# Mutating a nanobody against a carboxypeptidase regulatory-like domain

Our target was a carboxypeptidase regulatory-like domain-containing protein from Planctomycetota: MWPVVLCGLLLAAMSGCGQAPAGDAPDGKLVSVKGQALFLDKPIPKATVTFHPLAVADNKAKTPFAVVKEDGTFLLTTYRPEDGAPAGEYSVTVSWFKPAKGTSADDGIGEELLPAKYQRPESSGLKVTVKADSSEAVVLKLTR

We began with this nanobody, numbered sequentially along its chain: EVQLVESGGGLVQAGGSLRLSCVASGITISRQVLAWYRQPPGNERDWVATIHLDITNYADSVKGRFTVSRDNAKNTLYLQMNSLEPEDTATYYCWDPEYSIWGQGTLVTVSS

Co-folded model of the target and the binder:
């Protein structure tokens, strides 16, 4: 009786445990990306973070994204929930939109709470490298 | 309470089309990250498509055939499925990662 062999094999593949099979992950290896987003040293919950690849020559590149949690942390999604991002260089944009009071957010009427520079890859000043063998936590400290 | 309700599933012949709907309540979808997933019979859920603002991503198996979109006025996410194949047979779910919620699902059966 040796169930230990199955545990050893699962340890090597446990990054995909409980998620879609590799057959529906069309890109190469993804790296888990954890981060924190702050504006003036405070968490920005419900903000959206988007990683724009710098070395993209066509429209096939993916743009990993995340929604910032209540504690200011986020986990990137490329295909499946929180599956990470391809290794590479990224320009990061952040949007923290507050819908206008008394309107449906469907209308798109409201206020962007962050400086405009953070919504465009060319002006955000936020650059992140995702390393192929592991990724350190990403800290996005936004200012005026 | 936040809820997502899918509809529009059914039986269709290979090569056919369907449009799925996901109606949201308790949240406004215009700026949410939303995704479609599908669960083939006896298998795990697989990612299909994601939409956030103007950014859309598709699984390679559906790219060029499926289109995700939303109608902000109706607070509804859509999945237009064209050129359906038997391998597209699954229960389709919409998902919001912020709230970690799934809809109840809508069954799509593609007959050969």
């Amino acid at each position: 009786m040796w169930p230990v062999v199955l545990c050893g094999l699962l340890l090597a593949a446990m990054s995909g445990c409980g998620q879609a099979p590799a057959g529906d992950a069309p890109d190469g290896k993804l790296v888990s990306v954890k981060g924190q987003a702050l504006f003036l040293d405070k968490p920005i919950p419900k903000a959206t973070v988007t990683f724009h690849p710098l070395a993209v020559a066509d429209n096939k590149a993916k743009t990993p994204f995340a929604v910032v949690k209540e504690d200011g942390t986020f986990l990137l999604t490329t295909y499946r929930p929180e599956d990470g991002a391809p290794a590479g260089e990224y320009s990061v944009t952040v949007s923290w939109f507050k819908p206008a009071k008394g309107t449906s957010a469907d209308d798109g009427i409201g206020e962007e709470l962050l400086p405009a520079k953070y919504q465009r890859p060319e002006s955000s000043g936020l650059k992140v490298t995702v390393k192929a063998d592991s990724s350190e936590a990403v800290v996005l400290k936004l200012t005026r | 309470e936040v809820q997502l309700v899918e509809s529009g599933g059914g039986l269709v012949q290979a090569g056919g089309s369907l449009r799925l709907s996901c109606v949201a309540s308790g949240i406004t979808i215009s700026r949410q990250v939303l995704a479609w997933y599908r669960q083939p019979p006896g298998n795990e859920r697989d990612w299909v498509a994601t939409i956030h603002l103007d950014i859309t991503n598709y699984a390679d198996s559906v790219k060029g055939r499926f289109t995700v979109s939303r109608d902000n006025a109706k607070n509804t996410l859509y999945l237009q499925m064209n050129s359906l194949e038997p391998e597209d047979t699954a229960t389709y779910y919409c998902w919001d990662p912020e709230y970690s919620i799934w809809g109840q699902g809508t069954l799509v059966t593609v007959s050969s």

Every structure and binding effect you will meet here was computed, and none was measured.

## Step 1: p.Gln32His

We started in the binder's CDR1, where Gln32 had no steady hold on the target. Histidine was predicted to be harmless but no help, so we kept the starting design. It found no lasting partner either, although the pose shifted and some packing on target Phe65 and Val67 was lost.

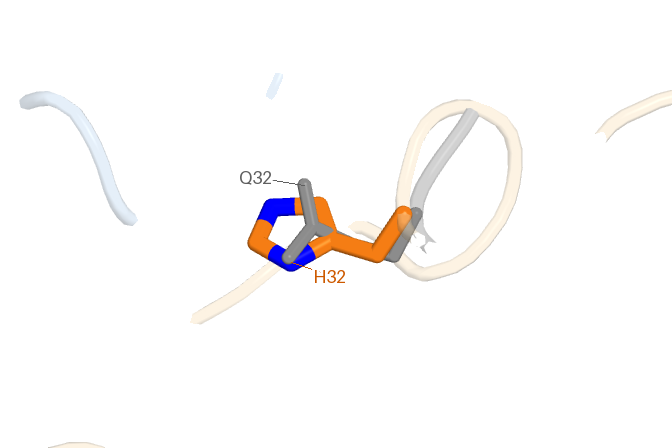
Here is p.Gln32His, old binder overlaid on the new pose, with the old side chain gray and the new orange; target residues, blue in these close-ups, are too distant to appear. Dashes in these pictures mark polar contacts in a single prediction; the text follows the consensus of the predictions, so the two can differ.

## Step 2: p.Glu98Asp

Over in CDR3, Glu98 lay against target Lys46 and Val67. Shortening it left predicted binding about the same, and we set the mutation aside. Aspartate reached both partners in a shifted pose, so glutamate's extra length seemed dispensable.

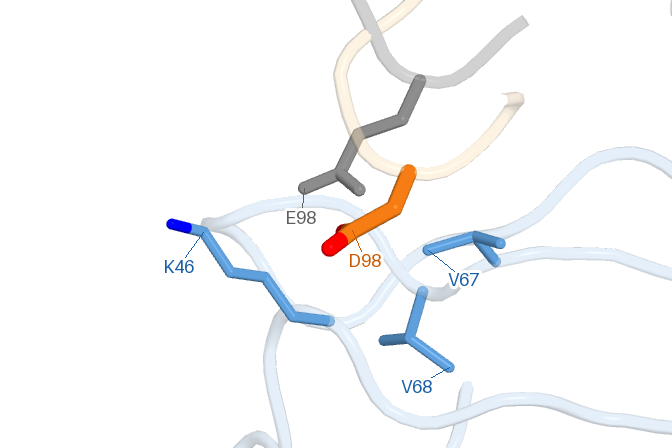
p.Glu98Asp is shown beside target Lys46, Val67 and Val68.

## Step 3: p.Ser30Gln + p.Arg31Pro + p.Thr50Gln + p.Tyr58Phe

In CDR1, Ser30 touched target Asp106, while Arg31 hydrogen-bonded to target Ser95 and leaned on Phe97. In CDR2, Thr50 met target Phe65, and the Tyr58 backbone bonded to target Lys62.

The combination was predicted to diminish binding sharply and was dropped. No reliable pose emerged. Proline may have distorted CDR1, but we could not single out any mutation.

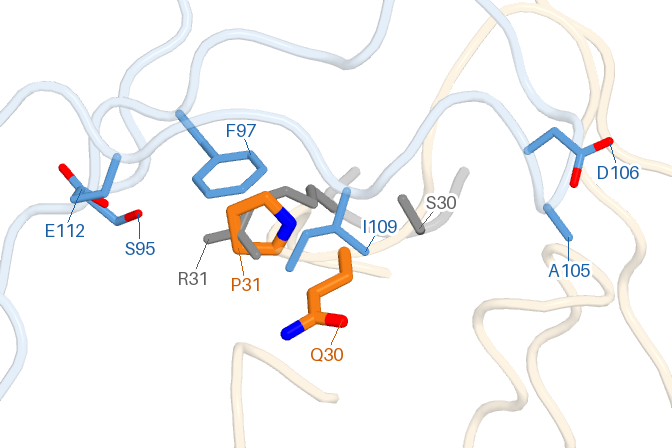
p.Ser30Gln + p.Arg31Pro appear with target residues including Ser95, Phe97 and Asp106.

## Step 4: p.Val33Leu

Val33, in CDR1, rested on target Phe65 and Val67. Leucine was computed to be neutral, so valine stayed. As the pose shifted, leucine kept target Phe65 and exchanged Val67 for Thr77 and Pro81, apparently an even trade.

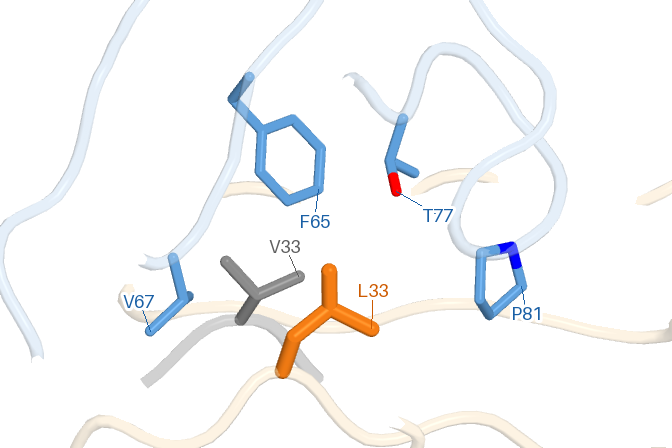
Target Phe65, Val67, Thr77 and Pro81 surround p.Val33Leu.

## Step 5: p.Thr50Phe

What about an aromatic ring where the binder's Thr50 touched target Phe65? It was predicted to be harmful, and we discarded it. The complex had no dependable pose, perhaps because the ring needed more room than this site offered.

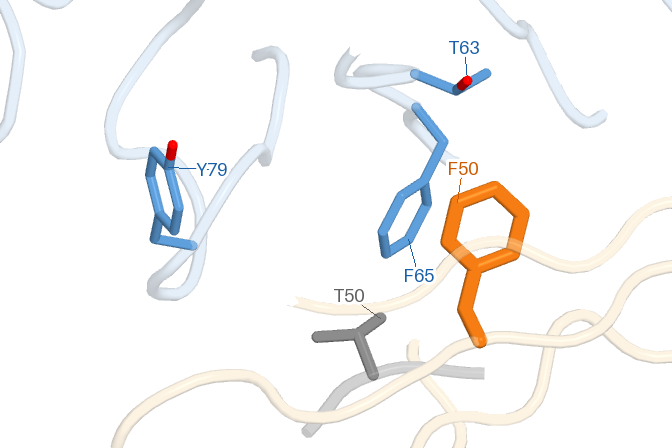
p.Thr50Phe is drawn with target Thr63, Phe65 and Tyr79.

## Step 6: p.Ser30Arg + p.Arg31Met

Back in CDR1, Ser30 met target Asp106, and Arg31 engaged target Ser95 and Phe97. Predicted binding hardly moved, and neither mutation was kept. In a shifted pose, Arg30 lay on target Ile109, while Met31 retained Phe97 without the Ser95 bond. That hinted that covering the ring mattered more than the hydrogen bond.

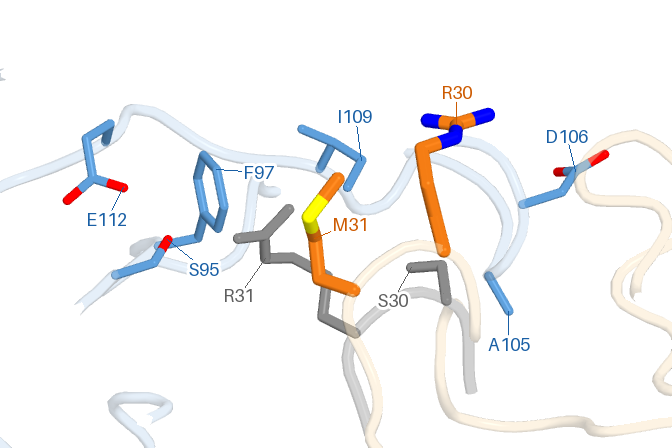
p.Ser30Arg + p.Arg31Met are shown near target Ser95, Phe97, Asp106 and Ile109.

## Step 7: p.Arg31His

Next, Arg31 changed alone, with its contacts to target Ser95 and Phe97 again at stake. Histidine was predicted to boost binding, giving us a new best design so far.

His31 kept only target Phe97. Elsewhere, binder Val33 let go of target Val67, and binder Tyr58 lost its backbone bond. Fewer contacts hardly explain a gain, though a compact ring may suit phenylalanine better than a long, charged chain does.

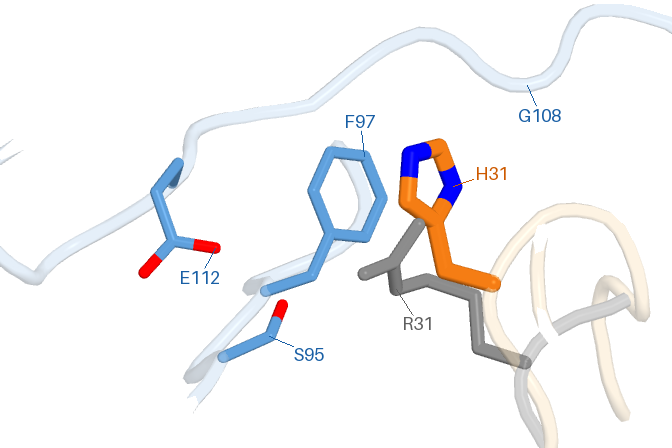
p.Arg31His is pictured with target Ser95, Phe97, Gly108 and Glu112.

## Step 8: p.His31Ser + p.Ala59Leu

His31 now sat on target Phe97, and Ala59 of CDR2 sat against target Asp24. This pair was computed to be strongly unfavorable, so both residues stayed. With no trustworthy pose, we could only speculate: serine may have left the ring uncovered, or leucine may have crowded the aspartate.

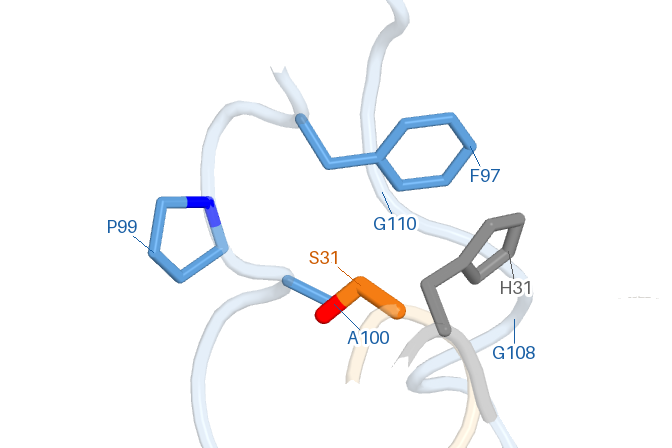
p.His31Ser appears with target residues including Phe97, Pro99 and Ala100.

## Step 9: p.Glu98Thr

In the best design so far, Glu98 touched target Val67 and formed a salt bridge with target Lys46. Threonine was predicted to be helpful, and we carried it forward.

It packed on both partners without the charge. Binder Tyr99 also reached target Lys46, and the Tyr58 backbone bond returned. Since aspartate had brought no gain, a small uncharged residue may simply have settled better here than either acid.

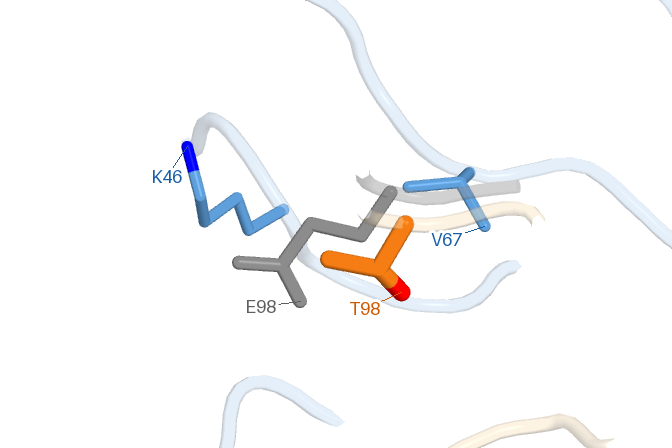
p.Glu98Thr faces target Lys46 and Val67.

## Step 10: p.His31Trp + p.Tyr58Glu

The binder's His31 covered target Phe97, and Tyr58 held target Lys62 through its backbone. Replacing both was predicted to diminish binding, so we moved on without them. Trp31 and Glu58 preserved those very contacts, leaving the loss unexplained and neither mutation individually to blame.

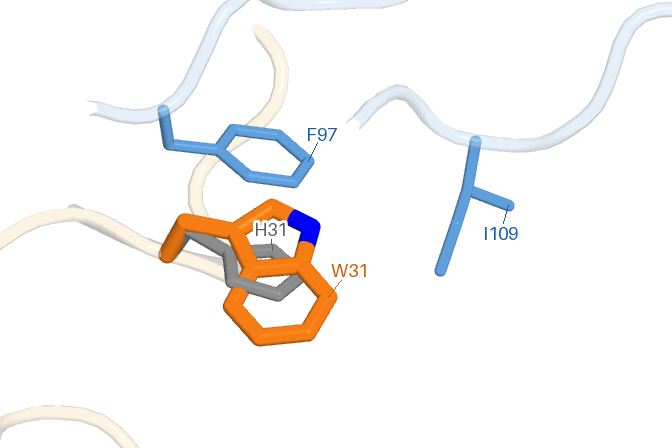
p.His31Trp is shown against target Phe97 and Ile109.

## Step 11: p.Pro97Arg

Pro97, in the binder's CDR3, nestled against target Phe65 and Val67. Arginine was predicted to be very harmful and was rejected. The nanobody adopted a different pose, with Arg97 on target Phe97 and Ile109 and bonded to the Gly110 backbone. The original hydrophobic patch probably could not accommodate a long, charged side chain.

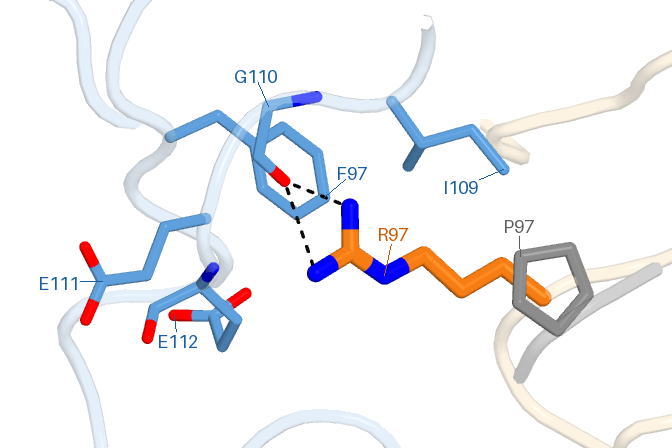
p.Pro97Arg, with the old binder overlaid on the new pose, appears beside target Phe97, Ile109 and Gly110.

## Step 12: p.Thr28Ser + p.Asn57Asp

Thr28 of CDR1 only grazed target Pro99. Asn57 of CDR2 lay on target Lys62 and hydrogen-bonded to the backbone of target Thr63. Together, the mutations were computed to be favorable, and both joined the best design so far.

Ser28 brushed target Thr103, while Asp57 kept asparagine's contacts. A negative charge beside lysine was a plausible benefit, but neither mutation was tested alone.

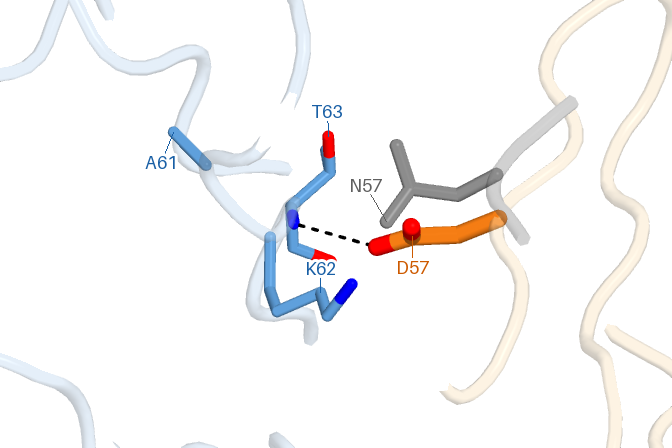
p.Asn57Asp is drawn with target Ala61, Lys62 and Thr63.

## Step 13: p.Gln32His + p.His52Asn + p.Pro97Ala + p.Ser100Asp

This step spanned all three binder loops. Gln32 and Ser100 had no stable partners, His52 rested on target Thr48, and Pro97 on target Phe65 and Val67. The set was predicted to boost binding, and we adopted it whole.

Asn52 hydrogen-bonded to target Thr50, Ala97 kept Phe65, and His32 and Asp100 remained unengaged. Binder Ile55 gained target Thr63, while binder Thr98 lost Val67. Smaller side chains may have let the loops seat better, though the credit belonged to the group.

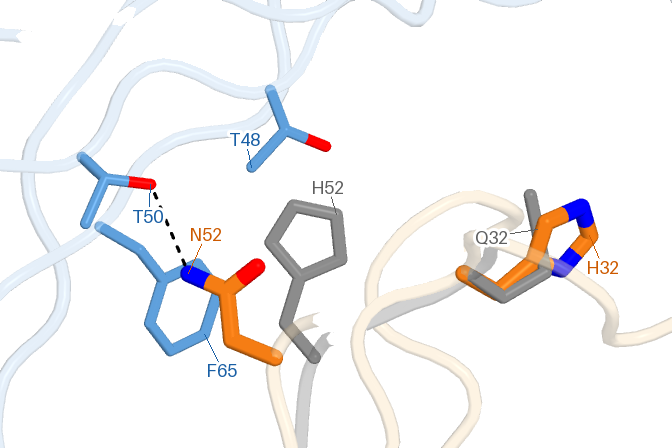
p.His52Asn + p.Gln32His appear with target Thr48, Thr50 and Phe65.

## Step 14: p.Ile27Leu + p.Ser28Tyr + p.Ser30Ile + p.Leu53Val

The binder's Ile27, Ser28 and Ser30 skimmed the target loop around Ala100, Thr103 and Ile109, while Leu53 of CDR2 packed on target Phe97. The mutations were predicted to be harmless overall, but without a gain we left them behind. Tyr28 and Ile30 made only glancing contact, and Leu27 and Val53 had no steady partner. Even Leu53's packing thus seemed expendable in this combination.

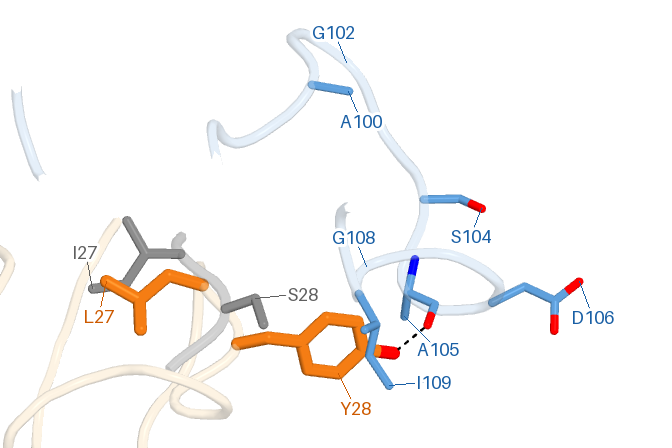
p.Ser28Tyr + p.Ile27Leu are shown near target residues including Ala100, Gly102, Ser104 and Ile109.

## Step 15: p.Ser30Ala + p.Asp54Gly

Ser30 just reached target Ile109, and Asp54 of CDR2 had no consistent partner. Trimming both made no real difference to predicted binding, so we kept the originals. Ala30 brushed target Gly108 and Ile109, and Gly54 stayed unengaged, suggesting that neither position bore much load.

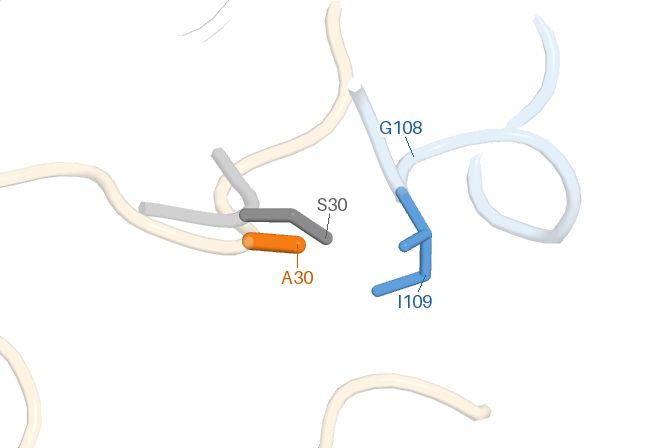
p.Ser30Ala lies beside target Gly108 and Ile109.

## Step 16: p.Gly26Pro

Gly26, in CDR1, made faint contact with target Thr103. Proline was computed to be neutral and was not retained. It only skirted target Gly102 and Thr103, so stiffening this edge of the loop apparently offered little.

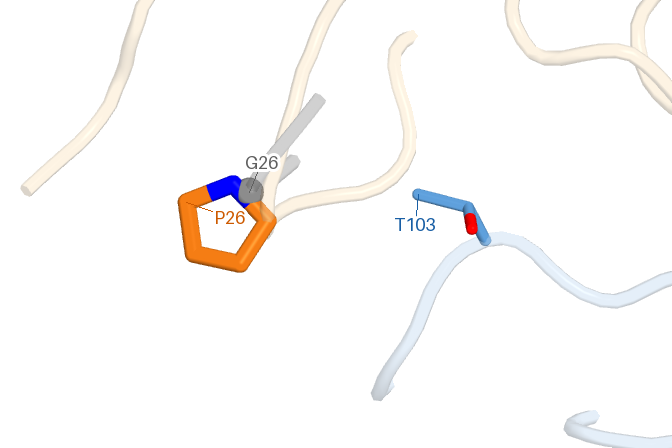
p.Gly26Pro is pictured with target Thr103.

## What this target wants

The best design overall came from step 13 and carried p.Thr28Ser + p.Arg31His + p.Gln32His + p.His52Asn + p.Asn57Asp + p.Pro97Ala + p.Glu98Thr + p.Ser100Asp. It was predicted to bind far better than the start, with a confidently modelled interface.

Its sequence was: EVQLVESGGGLVQAGGSLRLSCVASGISISHHVLAWYRQPPGNERDWVATINLDITDYADSVKGRFTVSRDNAKNTLYLQMNSLEPEDTATYYCWDATYDIWGQGTLVTVSS

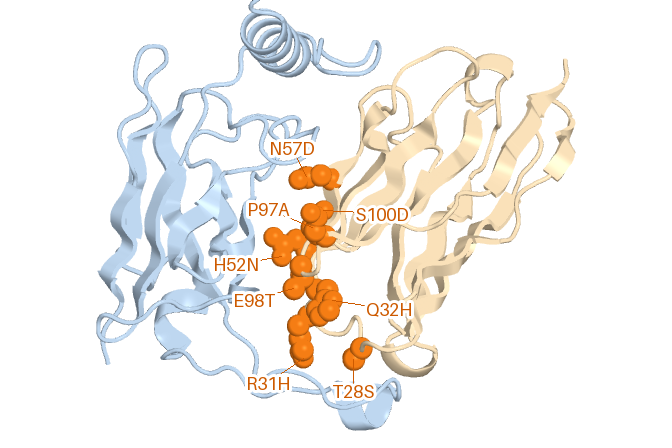
The whole final complex shows the target in pale blue, the binder in pale orange and the mutated side chains as orange spheres.

So what did the predictions favor? First, they favored covering the target's two exposed phenylalanines. Binder His31 and Leu53 lay on target Phe97, with histidine the best residue tried at 31. Binder Val33, Trp95 and a small Ala97 gathered around target Phe65. Nearby, uncharged threonine was preferred to an acid at binder position 98.

Second, they favored a design with polar partners in CDR2: Asn52 for target Thr50, and Asp57 for target Lys62 and the Thr63 backbone, although both arrived alongside other mutations. The unchanged framework contributed too. Binder Glu44 and Asp46 formed salt bridges with target Arg80, Asp60 paired with target Lys62, and Tyr37 and Trp47 engaged target Tyr79.

Mutations at binder positions 26, 27, 30 and 54 brought no predicted gain. The clearest thing to avoid was bulk near target Phe65, whether phenylalanine at binder position 50 or arginine at 97. Combinations that put proline, serine or tryptophan at binder position 31 were also disfavored, so the predictions supported leaving that histidine in place.